Mutating an antibody Fv against a DsrE family protein

The target was a DsrE family protein from unclassified Allobranchiibius: MRIPDDQDPSVVMHLPDQTTLAAGLLSATNMRRELGQETVIEIVVQGAAVRHLCNDSDLSSTIKKTLLHGCTVAACGNSLRAQNLDPQLLIDGINVVPSAVAYVAQRQWRGAAYVRL

The starting Fv, numbered sequentially along each chain, was: VH: EVQLVESGPSLVKPSQTLSLTCSVTGDSSTDNYWNWIRKFPGNKLEFMGYIVYDGYTRYKPSLKSRISITRDTSKNQYFLQLNSVTAEDTATYYCARGRLGARRRGFTFDYWGQGTSVTVSS VL: DIQMTQTTSSLSASLGDGITISCRASQDIDNNLNWYQQKPDGTVKLLIYYTSSLASGVPSRFSGSGSGTDYSLTISNLEQEDIATYFCQQGHLNTMTFGGGTKLEIK

Backbone model:
Amino acid sequence: MRIPDDQDPSVVMHLPDQTTLAAGLLSATNMRRELGQETVIEIVVQGAAVRHLCNDSDLSSTIKKTLLHGCTVAACGNSLRAQNLDPQLLIDGINVVPSAVAYVAQRQWRGAAYVRL
Amino acid sequence: EVQLVESGPSLVKPSQTLSLTCSVTGDSSTDNYWNWIRKFPGNKLEFMGYIVYDGYTRYKPSLKSRISITRDTSKNQYFLQLNSVTAEDTATYYCARGRLGARRRGFTFDYWGQGTSVTVSS
Amino acid sequence: DIQMTQTTSSLSASLGDGITISCRASQDIDNNLNWYQQKPDGTVKLLIYYTSSLASGVPSRFSGSGSGTDYSLTISNLEQEDIATYFCQQGHLNTMTFGGGTKLEIK
Repeated sequence: MRIPDDQDPSVVMHLPDQTTLAAGLLSATNMRRELGQETVIEIVVQGAAVRHLCNDSDLSSTIKKTLLHGCTVAACGNSLRAQNLDPQLLIDGINVVPSAVAYVAQRQWRGAAYVRL
Repeated sequence: EVQLVESGPSLVKPSQTLSLTCSVTGDSSTDNYWNWIRKFPGNKLEFMGYIVYDGYTRYKPSLKSRISITRDTSKNQYFLQLNSVTAEDTATYYCARGRLGARRRGFTFDYWGQGTSVTVSS
Repeated sequence: DIQMTQTTSSLSASLGDGITISCRASQDIDNNLNWYQQKPDGTVKLLIYYTSSLASGVPSRFSGSGSGTDYSLTISNLEQEDIATYFCQQGHLNTMTFGGGTKLEIK
């Protein structure tokens, strides 16, 4: 894994499928423990999985804990529209990016390690 | 309404440990970050670290070897310990509540204590 | 670290004037920029979060703008109570750094 000399190491975890969201959140917690607090860990969610990022989700407490532990979560804006989901319903702290795949590509161009579950 | 109040000594000798307490009233939420921030002479503000409801802490990397943040949930308090202080640790110390914003991952400090001045001197 | 620069360390203005305080980030912070007011007695309050959103109880004569690396706080119709030091702070990607502050005096 290549890390720029003057930047914190970073990981972008790409979750394109709703069946991997819970496992992805657990994996992010494990990654935080193993890689330390300085590592930027970004979780990028697209597809139908974005519907689980709302306040009424069964996963809401797990997502909130993931955020509290310094990971970031981004929802794909295109996916939210495809699912007819109002971004106002998202858990506080979840960012919206216009396109998950474009965001993931841009992060990799800046040296983020790519992890897909 | 949320209120934070810092308490602790105003003078600490070099090489000793600085210990401060933040007392919190008006908040029981589990979504908050409980921070220590300091302001140096010359108006430089520095984030030092935070603790969250389950005891997880995050520290500024340059302080990681000297800092400890802990909490007592029964008294709604959290604490700063900064070991091996020098004159460079002379600052006004604040406790502050942090939160993430709606639909944004930006980190904000929406309530601050009054601050407590600490001088490190022989 | 993302460096935050407030090039103007102090400003002097008259009651009723408008002023603008600038803040620049060393990289794009995606509008994750906040403004704080520190009164002379040491108290600190959040004024503006996410570039332009007013915090609860903040008068509408305060406003924020900007994008990318360049951000501004504007105070219109200055009042005596606005004597304070104003700090910007970025919170991008769960990092956080502060600008050096801009002290406002009313002449």

All structures were predicted, and each binding outcome was computed from them rather than measured.

Trial 1 combined heavy Y50->V, L100->F and G101->N, and predicted binding was far weaker. Heavy L100 had rested against target L67 and G93, heavy G101 had made a backbone hydrogen bond to target G93, and heavy Y50 had grazed the surface. The variant could not be placed reliably, so the cause remained unclear.

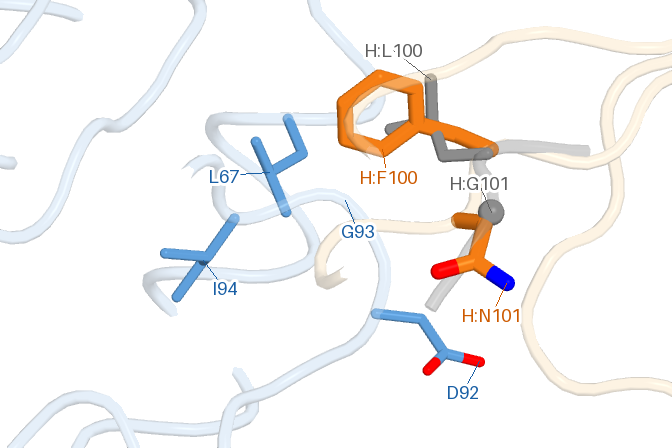
Heavy L100->F and G101->N overlaid on the earlier pose, with old side chains gray, new ones orange, and target L67, D92, G93 and I94 blue. Only one of the repeated predictions is pictured each time, with dashes for its possible hydrogen bonds; the description keeps to bonds found in a majority of the models.

In trial 2, heavy Y33->S, Y53->R and Y56->L gave a much poorer predicted binder. The three tyrosines had covered target L68 and H69 at the end of a helix, two of them also hydrogen bonding to the target backbone. No dependable pose emerged, perhaps because so much aromatic surface went at once.

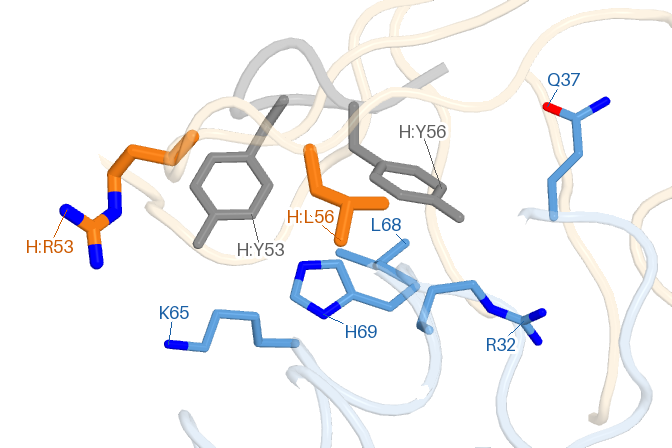
Heavy Y56->L and Y53->R with target R32, Q37, K65, L68 and H69.

Trial 3, heavy D54->Q and R104->L, was predicted to destabilize the complex greatly. Heavy D54 had formed a salt bridge with target K65 and a hydrogen bond to H69, while heavy R104 had paired backbones with target I94. Neutral glutamine could not have kept the salt bridge, but the pose was too uncertain to blame either mutation.

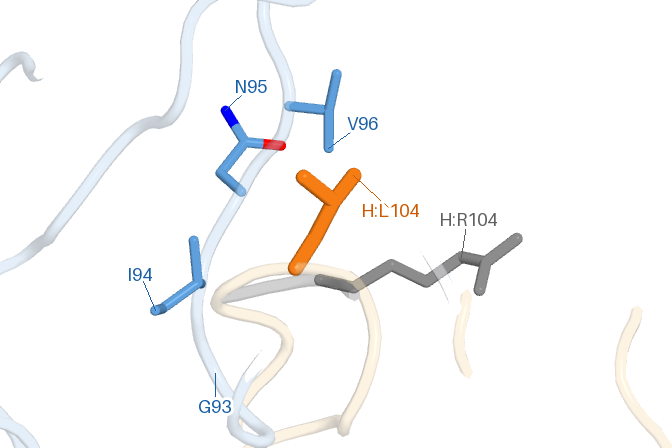
Heavy R104->L overlaid on the earlier pose, with target G93, I94, N95 and V96.

Heavy Y33->L, V52->N and R103->I, in trial 4, were predicted to be strongly deleterious. Heavy Y33 and V52 had lain against target L68, and heavy R103 against target P87 and Q88. Losing a hydrogen-bonding hydroxyl and putting an amide beside a leucine may have hurt, although there was no trustworthy pose to check.

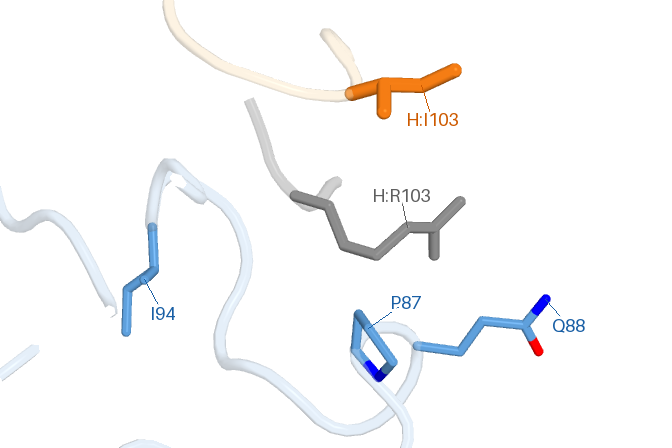
Heavy R103->I overlaid on the earlier pose, with target P87, Q88 and I94.

Trial 5 introduced heavy Y33->R and A102->E, and the variant was predicted to bind far better. The tyrosine had hydrogen bonded to the backbone of target L67; the arginine reached the backbones of both L67 and L68 and still lay against L68. Helix ends often expose carbonyls, which would suit arginine's several donors. Heavy E102, like the alanine, only brushed target D92. Heavy F107 gained packing against target L67 and L68, and heavy L100 against D92, while heavy Y53 and R103 lost some. The arginine seemed the likelier contributor but was not tested alone. With both mutations, this became the best design so far.

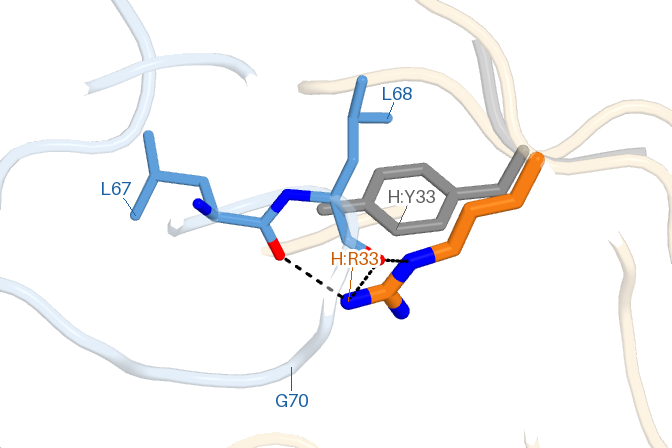
Heavy Y33->R with target L67, L68 and G70.

Trial 6 paired the reversal heavy R33->Y with light L93->G and N94->A, and predicted binding was much weaker. The tyrosine kept the hydrogen bond to target L68 but not that to L67. Light L93 had contacted target V40 and E42, and light N94 had bonded to the backbone of target G70. Their smaller replacements made no lasting contact, and the pose shifted.

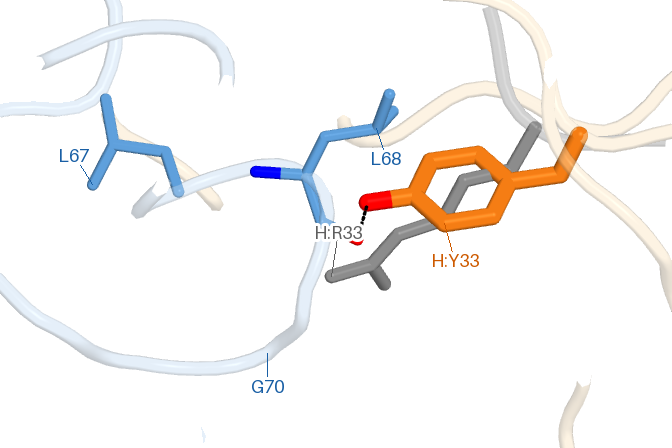
Heavy R33->Y with target L67, L68 and G70.

In trial 7, heavy Y56->Q and R104->Y with light L93->Y produced a far poorer predicted binder. Heavy Q56 still touched target H69 but lost the hydrogen bond to its backbone, and light Y93 traded target V40 and E42 for R2 and T72. Heavy Y104 gained a backbone bond to target G93, apparently too little compensation, as heavy Y50 and T57 also lost hydrogen bonds.

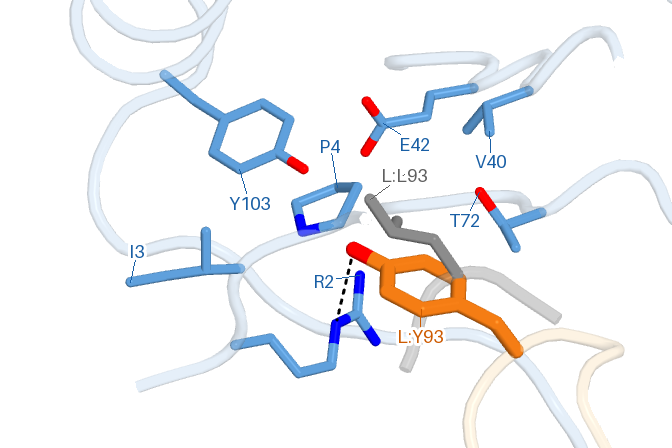
Light L93->Y with target R2, V40, E42 and T72.

Trial 8, heavy R33->Y and F107->R with light L93->D, was predicted to be deleterious. Heavy Y33 touched target L68 without either of arginine's hydrogen bonds. Heavy R107 gave up the phenylalanine's packing against target L67 and L68, plausibly because a charged group suited those leucines poorly, and light D93 let go of target V40 and E42.

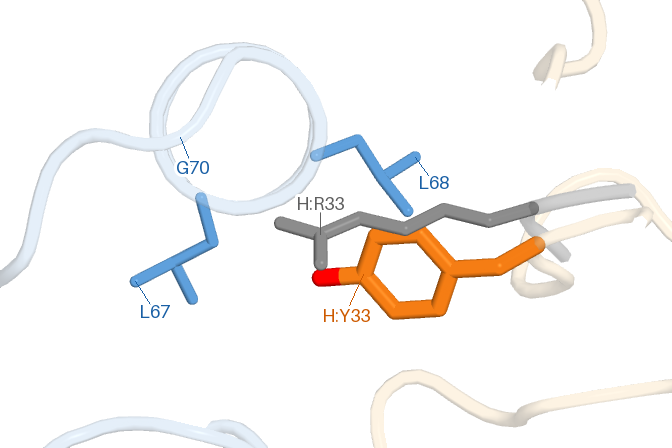
Heavy R33->Y beside target L67, L68 and G70.

With heavy R33->S, D54->E and R104->I, the trial 9 variant was predicted to bind far worse. Heavy D54 had hydrogen bonded to target H69, whereas heavy R104 had by now only skimmed the target. Serine was probably too short to replace heavy R33 at the helix end, though the model found no convincing pose.

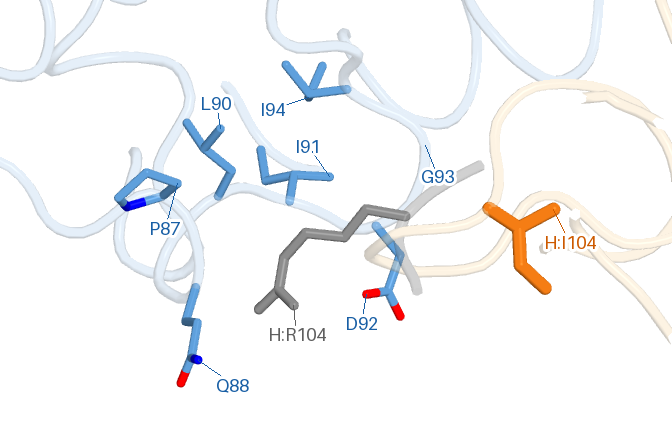
Heavy R104->I overlaid on the earlier pose, with target P87, Q88 and L90 through I94.

Trial 10 brought heavy R33->H and R58->K with light L93->I, which were predicted to destabilize the complex severely. Histidine stayed against target L68 without bonding to the backbone. Heavy R58 had leaned on target Q37, despite the nearby positive charge of target R32, whereas lysine scarcely reached Q37. Light I93 lost the leucine's contacts, so even the conservative swaps shed packing.

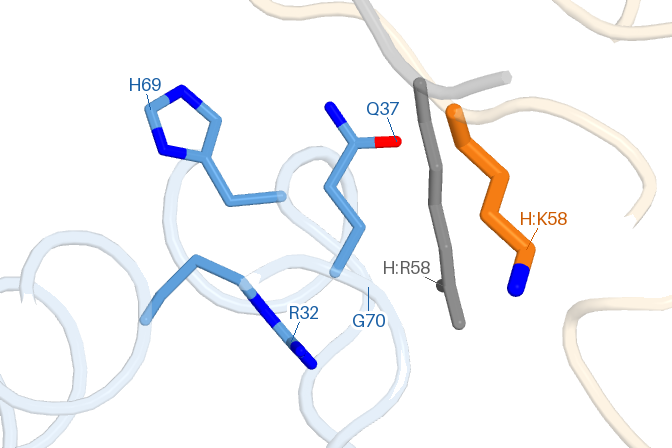
Heavy R58->K with target R32, Q37, H69 and G70.

After heavy D31->T, R33->K and Y56->F in trial 11, predicted binding was weaker. Heavy position 31 remained marginal. Lysine kept the charge but lost the bonds to target L67 and L68, suggesting that arginine's geometry mattered. Phenylalanine lay against target R32 and H69 but had no hydroxyl for the H69 backbone. New contacts between heavy R105 and target N95 apparently did not make up the difference.

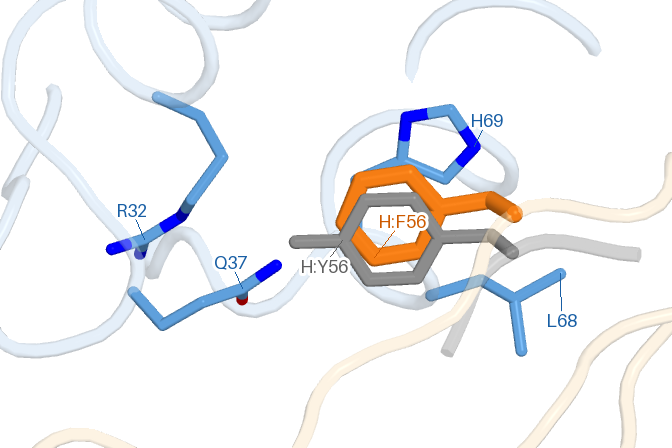
Heavy Y56->F with target R32, Q37, L68 and H69.

Trial 12 combined heavy G101->I and R103->N with light L93->G, and was predicted to be beneficial. Heavy I101 made a backbone hydrogen bond to target G93, where glycine had only grazed D92; a branched residue may have steadied the loop. Heavy N103 lightly touched the target loop around Q88, which the arginine had left. Light G93 lost the leucine's packing, but light N94 exchanged packing against target G70 for a bond to the E38 backbone, and heavy R105 settled against target N95. All three mutations were carried forward.

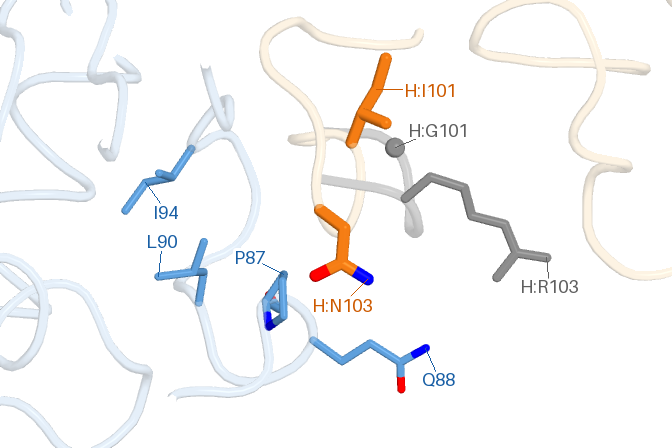
Heavy R103->N and G101->I with target P87, Q88, L90 and I94.

In trial 13, heavy T30->I and Y56->R gave a much poorer predicted binder than the best design so far. Heavy position 30 hardly met target L68 either way. Heavy R56 lost the tyrosine's bond to the target H69 backbone and came close to target R33, where repulsion was a likely cost. The backbone bond from heavy I101 also disappeared.

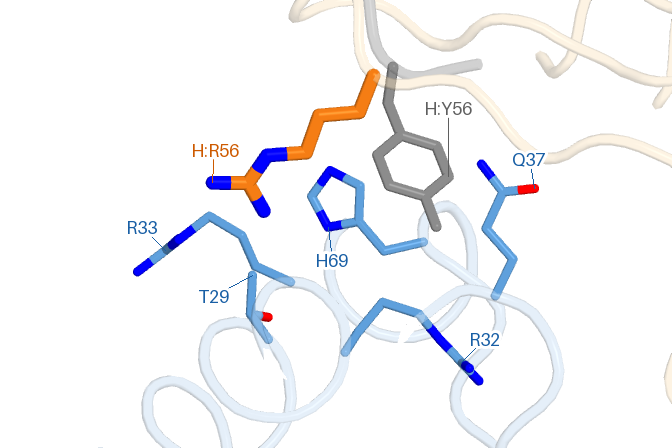
Heavy Y56->R with target T29, R32, R33, Q37 and H69.

Heavy Y50->W, Y53->D and E102->P, in trial 14, were predicted to stabilize the complex. Tryptophan replaced a hydrogen bond to the target L68 backbone with packing against H69, while heavy position 53 had no stable contact before or after. Proline sat against target D92, removing a nearby negative charge and perhaps stiffening the loop. Next to it, heavy N103 gained hydrogen bonds to the backbones of target P87 and V96. The gains seemingly outweighed the lost bonds from heavy R33 to target L67 and from heavy Y56 to target H69. This became the best design so far.

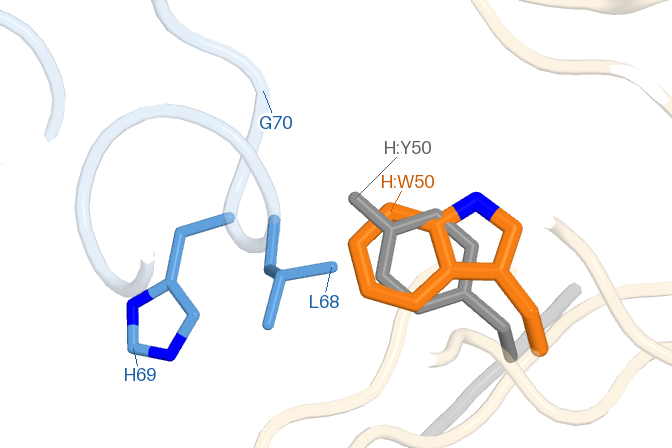
Heavy Y50->W with target L68, H69 and G70.

Trial 15 made heavy D31->Y, T57->S and L100->Y, and the variant was predicted to bind worse. Heavy Y31 spread over target K64, L68, I91 and D92 but gave up the aspartate's salt bridge to K64. Heavy S57 lost a backbone bond to target Q37. Heavy Y100 kept the leucine's packing and added a bond to the target L67 backbone, yet heavy I101, P102 and N103 each lost a contact, as though the added bulk had disturbed their loop.

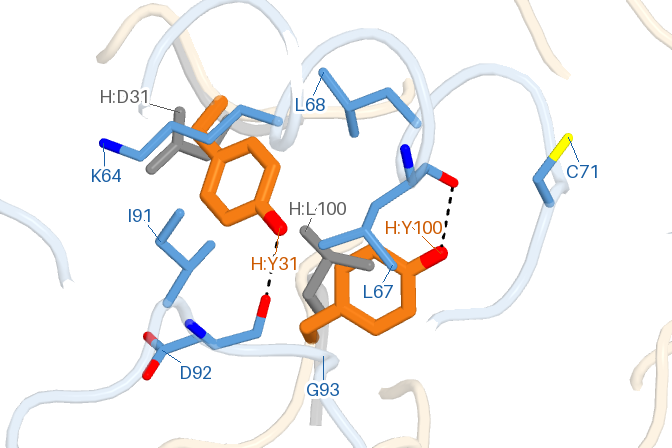
Heavy L100->Y and D31->Y with target K64, L67, L68, I91, D92 and G93.

The best design overall came from trial 14 and was predicted to bind far better than the start, with a confidently modelled interface. It carried heavy Y33->R, Y50->W, Y53->D, G101->I, A102->P and R103->N, plus light L93->G: VH: EVQLVESGPSLVKPSQTLSLTCSVTGDSSTDNRWNWIRKFPGNKLEFMGWIVDDGYTRYKPSLKSRISITRDTSKNQYFLQLNSVTAEDTATYYCARGRLIPNRRGFTFDYWGQGTSVTVSS VL: DIQMTQTTSSLSASLGDGITISCRASQDIDNNLNWYQQKPDGTVKLLIYYTSSLASGVPSRFSGSGSGTDYSLTISNLEQEDIATYFCQQGHGNTMTFGGGTKLEIK

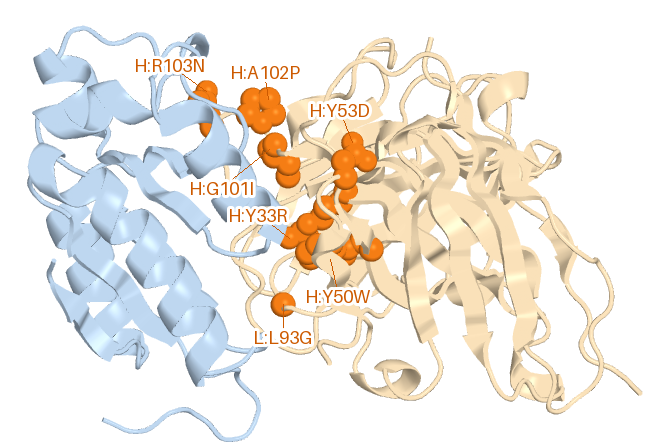
The final complex, with the target pale blue, the binder pale orange and the side chains that differ from the start as orange spheres.

The predictions favored a heavy chain that gripped the target's helix end at L67, L68 and H69. That meant arginine at heavy 33 to bond to the backbone, hydrophobic heavy V52, L100 and F107 around target L68, and aromatic heavy W50 and Y56 with hydrogen-bonding D54 at target H69. On the flanks, acidic heavy D31 paired with target K64, heavy Y56, T57 and R58 held target Q37, and polar light N94 bonded to target D8 and E38.

Along target P87 to V96, they favored backbone pairing and close packing by heavy 101 to 105, with a branched residue at 101, proline at 102 and a small amide at 103. They disfavored replacing heavy R33 or Y56, positive charge at heavy 56 or 107, and added bulk at heavy 31 and 100 together. Because every mutation came with others, each of these preferences remained an inference.